Engineer: The site on the bacterial acetolactate synthase small subunit mixes charged side chains with hydrophobic ones and exposed backbone. How does a nanobody cover such a surface while making up for the water it strips from polar groups?

The target sequence is: MHNYVIDLLVRNHAGVMSQITGLFSRRNFNLEGIVCGPVGDGKESRMILTVADDSKLEQIVLQLEKLYDVLEVKQSEKHPLTDVFEKL

The starting nanobody is: EVQLVESGGGLVQPGRSLTLSCAASGFLDILAHYGWYRQAPGKQRELVAAIRLSGTNYADSVKGRFTISRDNAKNSIYLQMNSLRPEDTALYYCARWNNTRYRPPEHVWGQGTQVTVSS

Predicted starting complex, target first:
């Protein structure tokens, strides 16, 4: 299983999660896991996505970066919050 | 914690070719930019070439002469430099960075490899 962990820094605005998940769903790309919460002073959120290795990922990432509320899109290695699901 | 190690620099005559290599200490980040910067004495460090996903871009001064490529299986980035000129003389750095909006990106740098183009 070759999952990537995608780490988004986003503005903490209404609708941002819907915009992001919509880009994946419109391409029939399943999100294997989602963790999101505010960071710092709360004006920004971090959104951690677990995704499968899929050729559609490139176009989704390029579109995410065009969204006004998406500030950064990067790959992370393992993230502590995603480890929680393994223990449930 | 990723480290980048450049190799392949040296002294070459004008008009000749040289290939620079950059080995990463781990797997290449699929969303990051990898690229080559250069810095000549007394000048600012400048981007020469970058690769991210399926896209590349080049400084105008090197278009048509330099080619960047990436080999994920070898965790390496390459710069093929053809038709070298004396003005290409510089310390060449491999770098990795992520896109950022409204703030400067943070680069991971290699140590640099010297390229000298001279008769």
């Amino acid at each position: 299983m070759h999952n990537y962990v995608i780490d988004l820094l986003v503005r903490n605005h209404a609708g941002v999660m819907s915009q992001i998940t919509g880009l994946f769903s419109r391409r029939n790309f399943n999100l294997e896991g989602i963790v999101c919460g505010p960071v710092g002073d709360g004006k920004e959120s971090r959104m951690i996505l677990t995704v499968a290795d899929d050729s559609k990922l490139e176009q989704i990432v390029l579109q995410l970066e065009k969204l006004y509320d998406v500030l950064e899109v990067k790959q992370s290695e393992k993230h502590p919050l995603t480890d929680v699901f393994e223990k449930l | 914690e990723v480290q980048l190690v450049e190799s392949g620099g040296g002294l070459v005559q004008p008009g000749r070719s040289l290939t620079l290599s950059c080995a990463a200490s781990g797997f290449l980040d699929i969303l990051a930019h990898y690229g080559w910067y250069r810095q000549a004495p007394g000048k600012q460090r400048e981007l020469v070439a970058a690769i991210r996903l399926s896209g590349t871009n080049y400084a105008d001064s090197v278009k048509g002469r330099f080619t960047i490529s990436r080999d994920n299986a070898k965790n390496s980035i390459y710069l093929q430099m053809n038709s070298l000129r004396p003005e290409d003389t510089a310390l060449y750095y491999c770098a990795r960075w992520n896109n950022t909006r409204y703030r400067p990106p943070e680069h991971v740098w290699g140590q640099g490899t010297q390229v000298t183009v001279s008769s």

Analyst: We can judge by comparing each trial with the best design so far. All structures and binding effects here are computed predictions, not laboratory measurements. Numbering runs sequentially along each chain, without an antibody scheme.

Engineer: What does S54I do in the binder's CDR2?

Analyst: It underperforms the start in silico. Binder Ser54 hydrogen bonds to Glu58 on a target helix, and with isoleucine the nanobody cannot be placed reliably. Losing the hydroxyl, adding branched bulk beside a carboxylate, or both may be responsible. Serine stays.

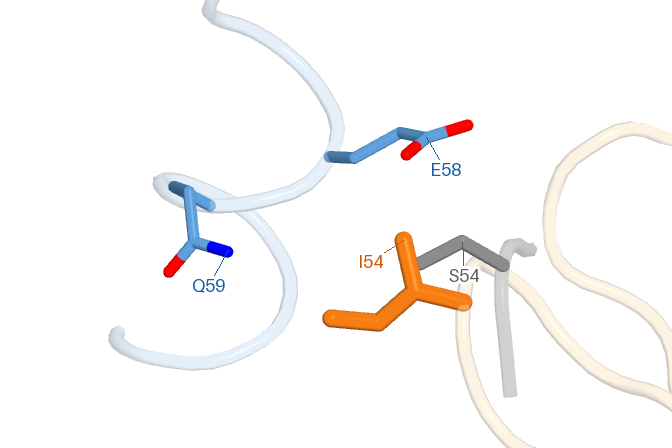
The S54I swap is shown near target Glu58 and Gln59, with the old side chain gray, the new one orange and target residues blue. These views use one predicted model apiece and draw its polar contacts as dashes; some don't hold up in repeat predictions, and the text doesn't count them.

Engineer: How about I30Y in CDR1 with R52L in CDR2?

Analyst: The pair underperforms in silico and is dropped. In the start, binder Ile30 rests against target Tyr4 and Gln75 and makes a backbone hydrogen bond to the latter, while binder Arg52 forms a salt bridge with target Glu65. The variant has no dependable predicted arrangement. Leucine cannot supply the charge and tyrosine may be too large, but their effects cannot be separated.

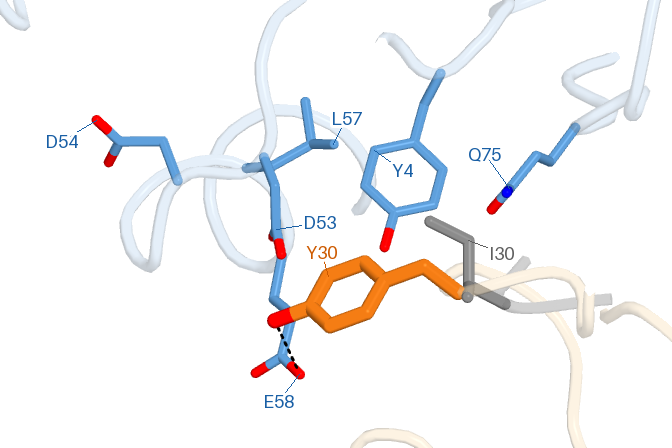
The I30Y swap is shown with target residues including Tyr4, Leu57 and Gln75.

Engineer: And R52I together with R103L in CDR3?

Analyst: This also underperforms the start in silico. Two salt bridges become impossible, binder Arg52 to target Glu65 and binder Arg103 to target Glu44, and no trustworthy complex emerges. Hydrocarbon side chains probably leave those acids without a partner, though the two losses need not matter equally.

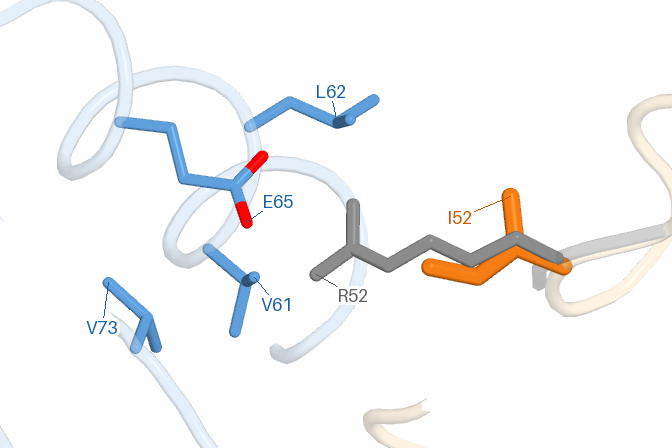
The R52I variant is laid onto the earlier design's pose, beside target Val61, Leu62, Glu65 and Val73.

Engineer: What happens with R52H alone?

Analyst: In silico it underperforms, so arginine remains. The salt bridge to target Glu65 gives way to an uncertain placement of the whole binder. Histidine is shorter and mostly uncharged at neutral pH, which suggests that polarity cannot stand in for arginine's reach and charge.

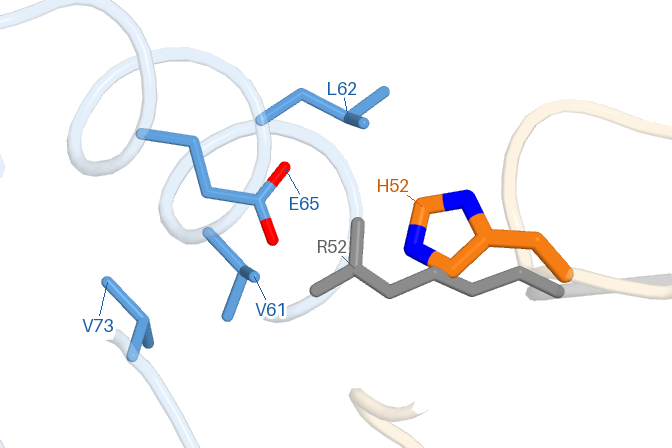
The R52H swap is shown with target Val61, Leu62, Glu65 and Val73.

Engineer: What comes of D29T in CDR1 plus Y102L in CDR3?

Analyst: That trial roughly ties the start in silico, and neither swap is kept. Binder Thr29 lies against target Gln75 as the aspartate does, and position 102 trades target Arg11 for Leu71. Hydrogen bonds appear from the binder's Phe27 backbone to target Glu77 and from binder Thr100 to target Glu72, while binder Arg103 loses its salt bridge. The gains and losses may cancel.

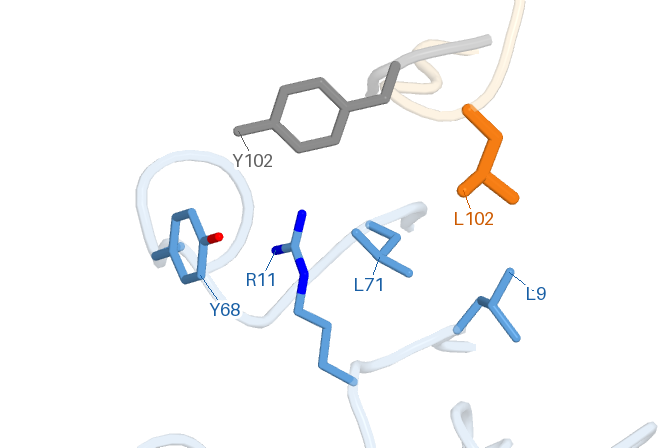
The Y102L swap is shown with target Leu9, Arg11, Tyr68 and Leu71.

Engineer: How does R101F in CDR3 fare?

Analyst: It underperforms in silico and is set aside. Binder Arg101 hydrogen bonds to the backbone of target Glu65, Leu67 and Tyr68, where a helix runs into a loop. It also touches target Leu71 and pairs with it backbone to backbone. Carbonyls at a helix end suit a positive donor, and phenylalanine's side chain has neither charge nor donors, which may explain why the variant finds no convincing fit.

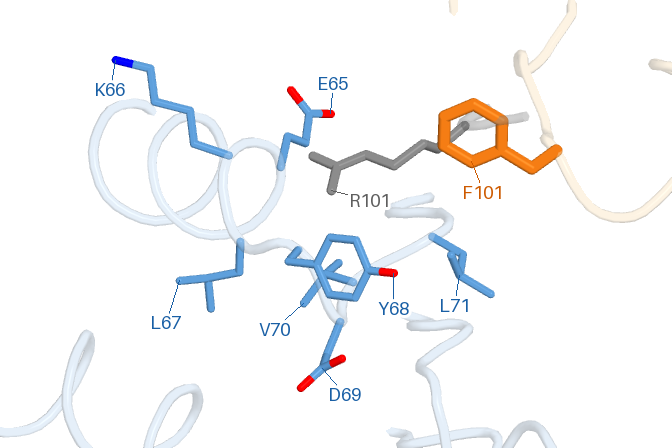
The R101F swap is shown with the target stretch from Glu65 to Leu71.

Engineer: And the same substitution in CDR2, R52F?

Analyst: Phenylalanine underperforms in silico here too, leaving the start in place. The ring cannot reproduce the salt bridge to target Glu65, and the bound geometry is unresolved. Together with histidine, this suggests that bulk at position 52 does not compensate for lost charge.

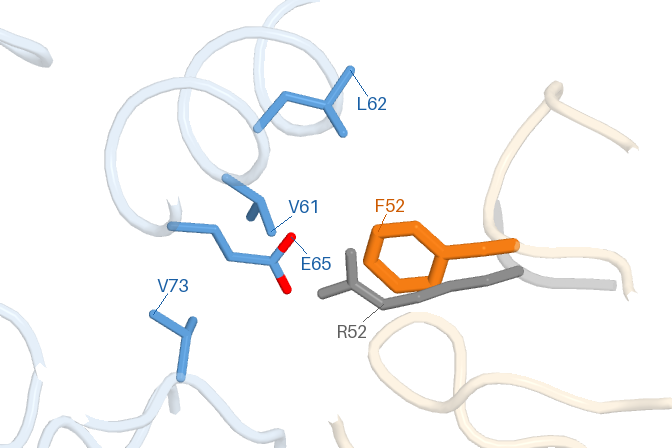
The R52F swap is shown with target Val61, Leu62, Glu65 and Val73.

Engineer: What about L53F in CDR2 with R101K?

Analyst: This outperforms the start in silico and becomes the best design so far. Binder Leu53 meets only target Glu58, whereas Phe53 also covers Val61 and Leu62 on that helix. Binder Lys101 keeps the positive charge and hydrogen bonds to the backbone of target Glu65, Leu67 and Val70. Elsewhere, binder Thr100 leaves target Glu72, and binder Arg103 moves its salt bridge there from Glu44. Extra hydrophobic burial is a plausible cause, but neither swap is tested alone.

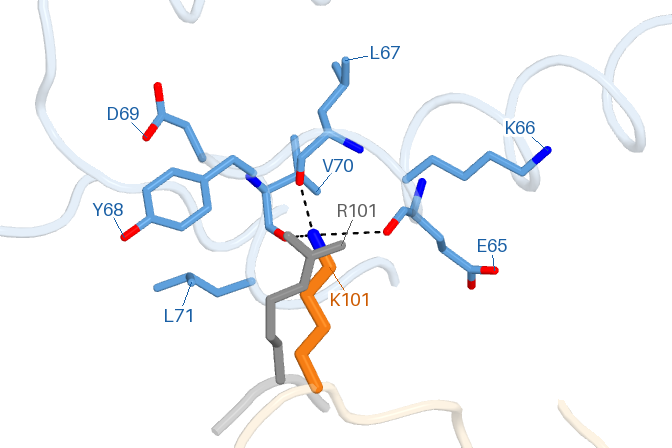
The R101K swap is shown with the target stretch from Glu65 to Leu71.

Engineer: On that background, what do D29Y and R52N do?

Analyst: They underperform in silico by a wide margin and are discarded. Beforehand, binder Asp29 sits against target Gln75 and binder Arg52 pairs with target Glu65. Afterward, there is no reliable complex to inspect. Short, neutral asparagine fits the pattern at position 52, although the bulky tyrosine may add its own penalty.

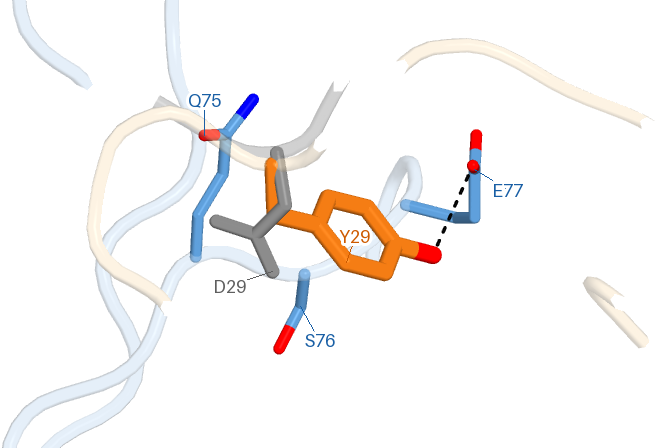
The D29Y swap is shown with target Gln75, Ser76 and Glu77.

Engineer: What is the effect of L28F in CDR1?

Analyst: It outperforms the best design so far in silico and is carried forward. Leucine and phenylalanine both merely graze target Gln75, so direct contact does not explain the gain. However, neighboring binder Phe27 now settles against target Gln75, Ser76 and Glu77, while binder Leu31 loses contact with target Val73. The new ring may act indirectly by shifting the loop.

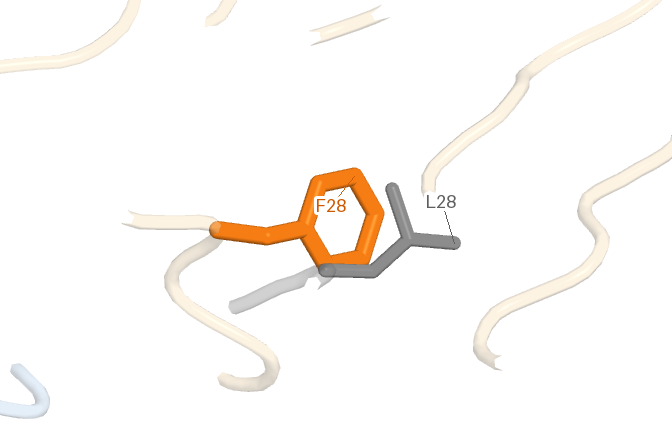
The L28F swap is shown, with no target residue close enough to be drawn.

Engineer: How do N99D and Y102S, both in CDR3, compare?

Analyst: They come out about level in silico and are not adopted. Binder Asn99 hydrogen bonds to target Glu65, whereas Asp99 puts a negative charge near that acid. Binder Tyr102 leans on target Leu71, whereas Ser102 has no consistent partner. Both changes look unfavorable, so the contacts do not account for the tie. These positions may simply contribute little.

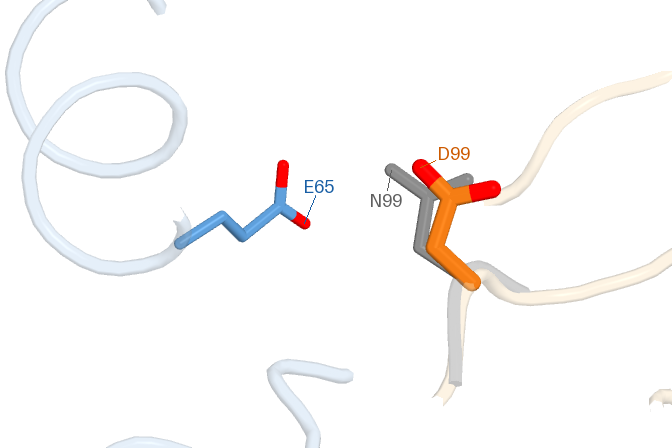
The N99D swap is shown with target Glu65.

Engineer: And I30W in CDR1 with N98S in CDR3?

Analyst: That combination underperforms in silico, so both original residues stay. Binder Trp30 keeps the backbone hydrogen bond to target Gln75, but its side chain meets target Leu57 instead of Tyr4. Binder Asn98 only brushes target Glu72, Val73 and Lys74, and Ser98 brushes just Glu72. A large aromatic may fit position 30 poorly, as the tyrosine trial also hints, but both trials include a second swap.

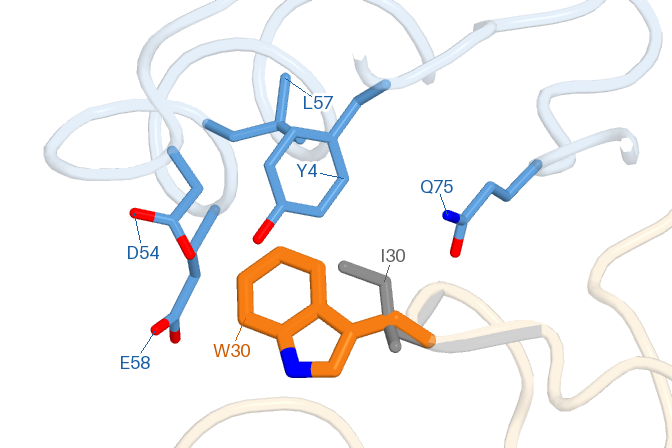
The I30W swap is shown with target residues including Tyr4, Leu57 and Gln75.

Engineer: What does R103S do by itself?

Analyst: It roughly matches the best design so far in silico, and arginine is retained. The salt bridge to target Glu72 disappears, and serine makes no lasting contact. Meanwhile, binder Ser54 gains a backbone hydrogen bond to target Glu58, and binder Tyr102 reaches target Leu9. This bridge seems dispensable, perhaps because an ion pair that changes partners between designs is only loosely held.

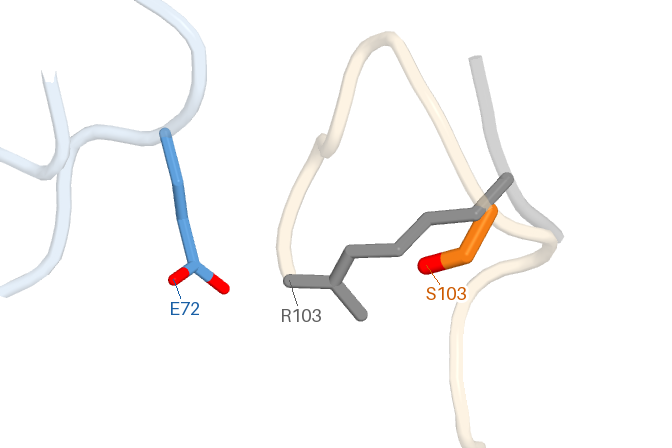
The R103S swap is shown with target Glu72.

Engineer: What about T100I and H107Y in CDR3?

Analyst: Together they outperform the best design so far in silico, and both are kept. Binder Ile100 lies against target Glu72 just as threonine does, and position 107 has no persistent target contact with either side chain. Binder Ser54 gains a backbone hydrogen bond to target Glu58, while binder Asn99 loses its hold on target Glu65. These contacts give no clear explanation. A change in loop shape is possible, and neither swap can take the credit alone.

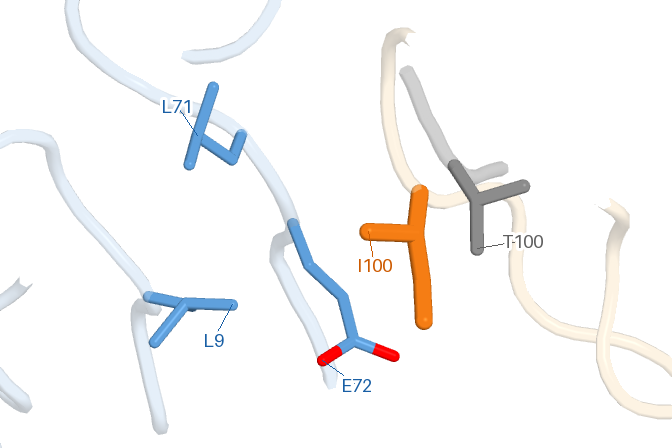
The T100I swap is shown with target Leu9, Leu71 and Glu72.

Engineer: In the same loop, how do N98Q and I100H fare?

Analyst: The variant underperforms in silico and is not retained. Binder position 98 still only skims the target. Binder His100 keeps the contact with target Glu72 and adds Leu71, and binder Tyr102 gains a hydrogen bond to target Arg11. Binder Arg103, which pairs with target Glu44 again in the best design so far, loses that bridge. Partly burying a polar ring could carry a cost, but the cause is unclear. Added contacts do not guarantee stronger predicted binding.

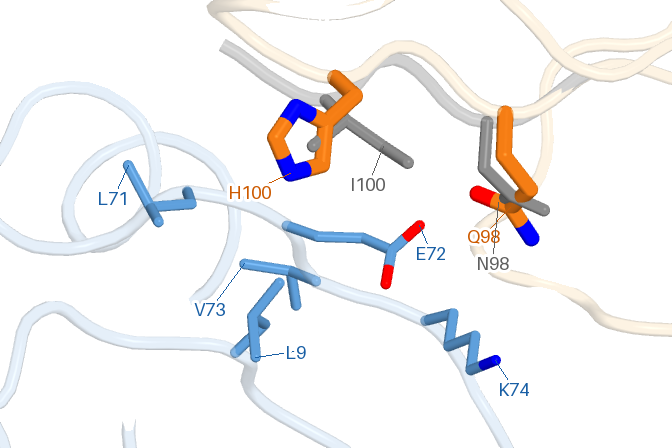
The I100H and N98Q swaps are shown with target Leu9, Leu71, Glu72, Val73 and Lys74.

Engineer: And F53N with I100Y?

Analyst: In silico this underperforms heavily, and neither swap is kept. Binder Asn53 still touches target Glu58 but gives up phenylalanine's contacts with Val61 and Leu62. Binder Tyr100 stays against target Glu72, which gains a salt bridge from binder Arg103. The losses spread: binder Leu31 leaves target Ile6, and binder Lys101 loses its packing against target Val70 and its backbone pairing with Leu71. Uncovering the hydrophobic helix face probably hurts, though the tyrosine may also disturb CDR3.

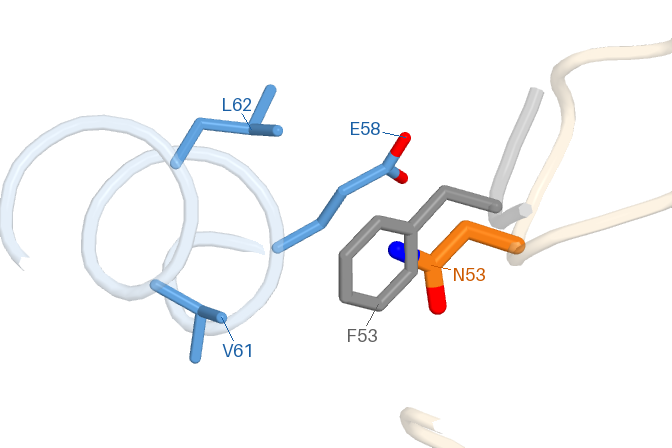
The F53N swap is shown with target Glu58, Val61 and Leu62.

Engineer: Which design is best overall?

Analyst: The one carrying L28F, L53F, T100I, R101K and H107Y. It far outperforms the start in silico, and its interface is predicted with moderate confidence.

Its sequence is: EVQLVESGGGLVQPGRSLTLSCAASGFFDILAHYGWYRQAPGKQRELVAAIRFSGTNYADSVKGRFTISRDNAKNSIYLQMNSLRPEDTALYYCARWNNIKYRPPEYVWGQGTQVTVSS

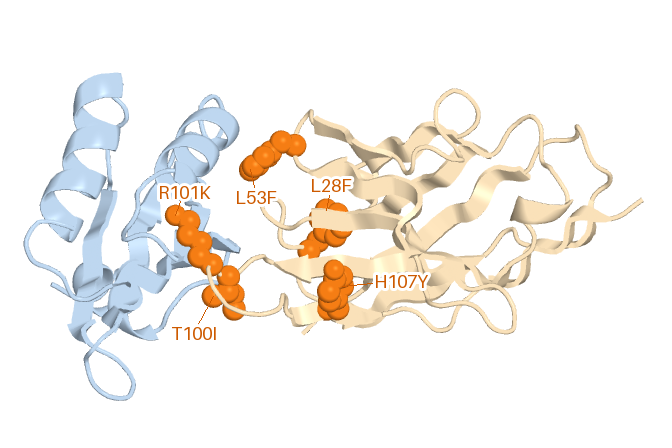
The whole final complex is shown with the target pale blue, the binder pale orange and the side chains that differ from the start as orange spheres.

Engineer: So what does this target want from a binder?

Analyst: The predictions favor two long, positive side chains on the binder: Arg52 to pair with target Glu65, and lysine or arginine at 101 to meet the backbone carbonyls where the helix ends. Along that helix, they favor a small hydrogen bonding residue, binder Ser54, at target Glu58. They also appear to favor a broad hydrophobic one, binder Phe53, over target Val61 and Leu62, although that evidence comes from paired swaps.

In CDR1, binder Phe27, Asp29, Ile30 and Leu31 gather around target Gln75, with the aliphatic pair also covering target Tyr4, Ile6 and Val61. Binder Phe28 seems to help indirectly, and Ile100 and Tyr107 are favored as a pair. Binder positions 99, 102 and 103 look more tolerant.

The predictions argue against removing the charge at binder 52 or 101 and against isoleucine at 54. More tentatively, they disfavor a small polar residue at 53 and aromatic rings at 30 or 100.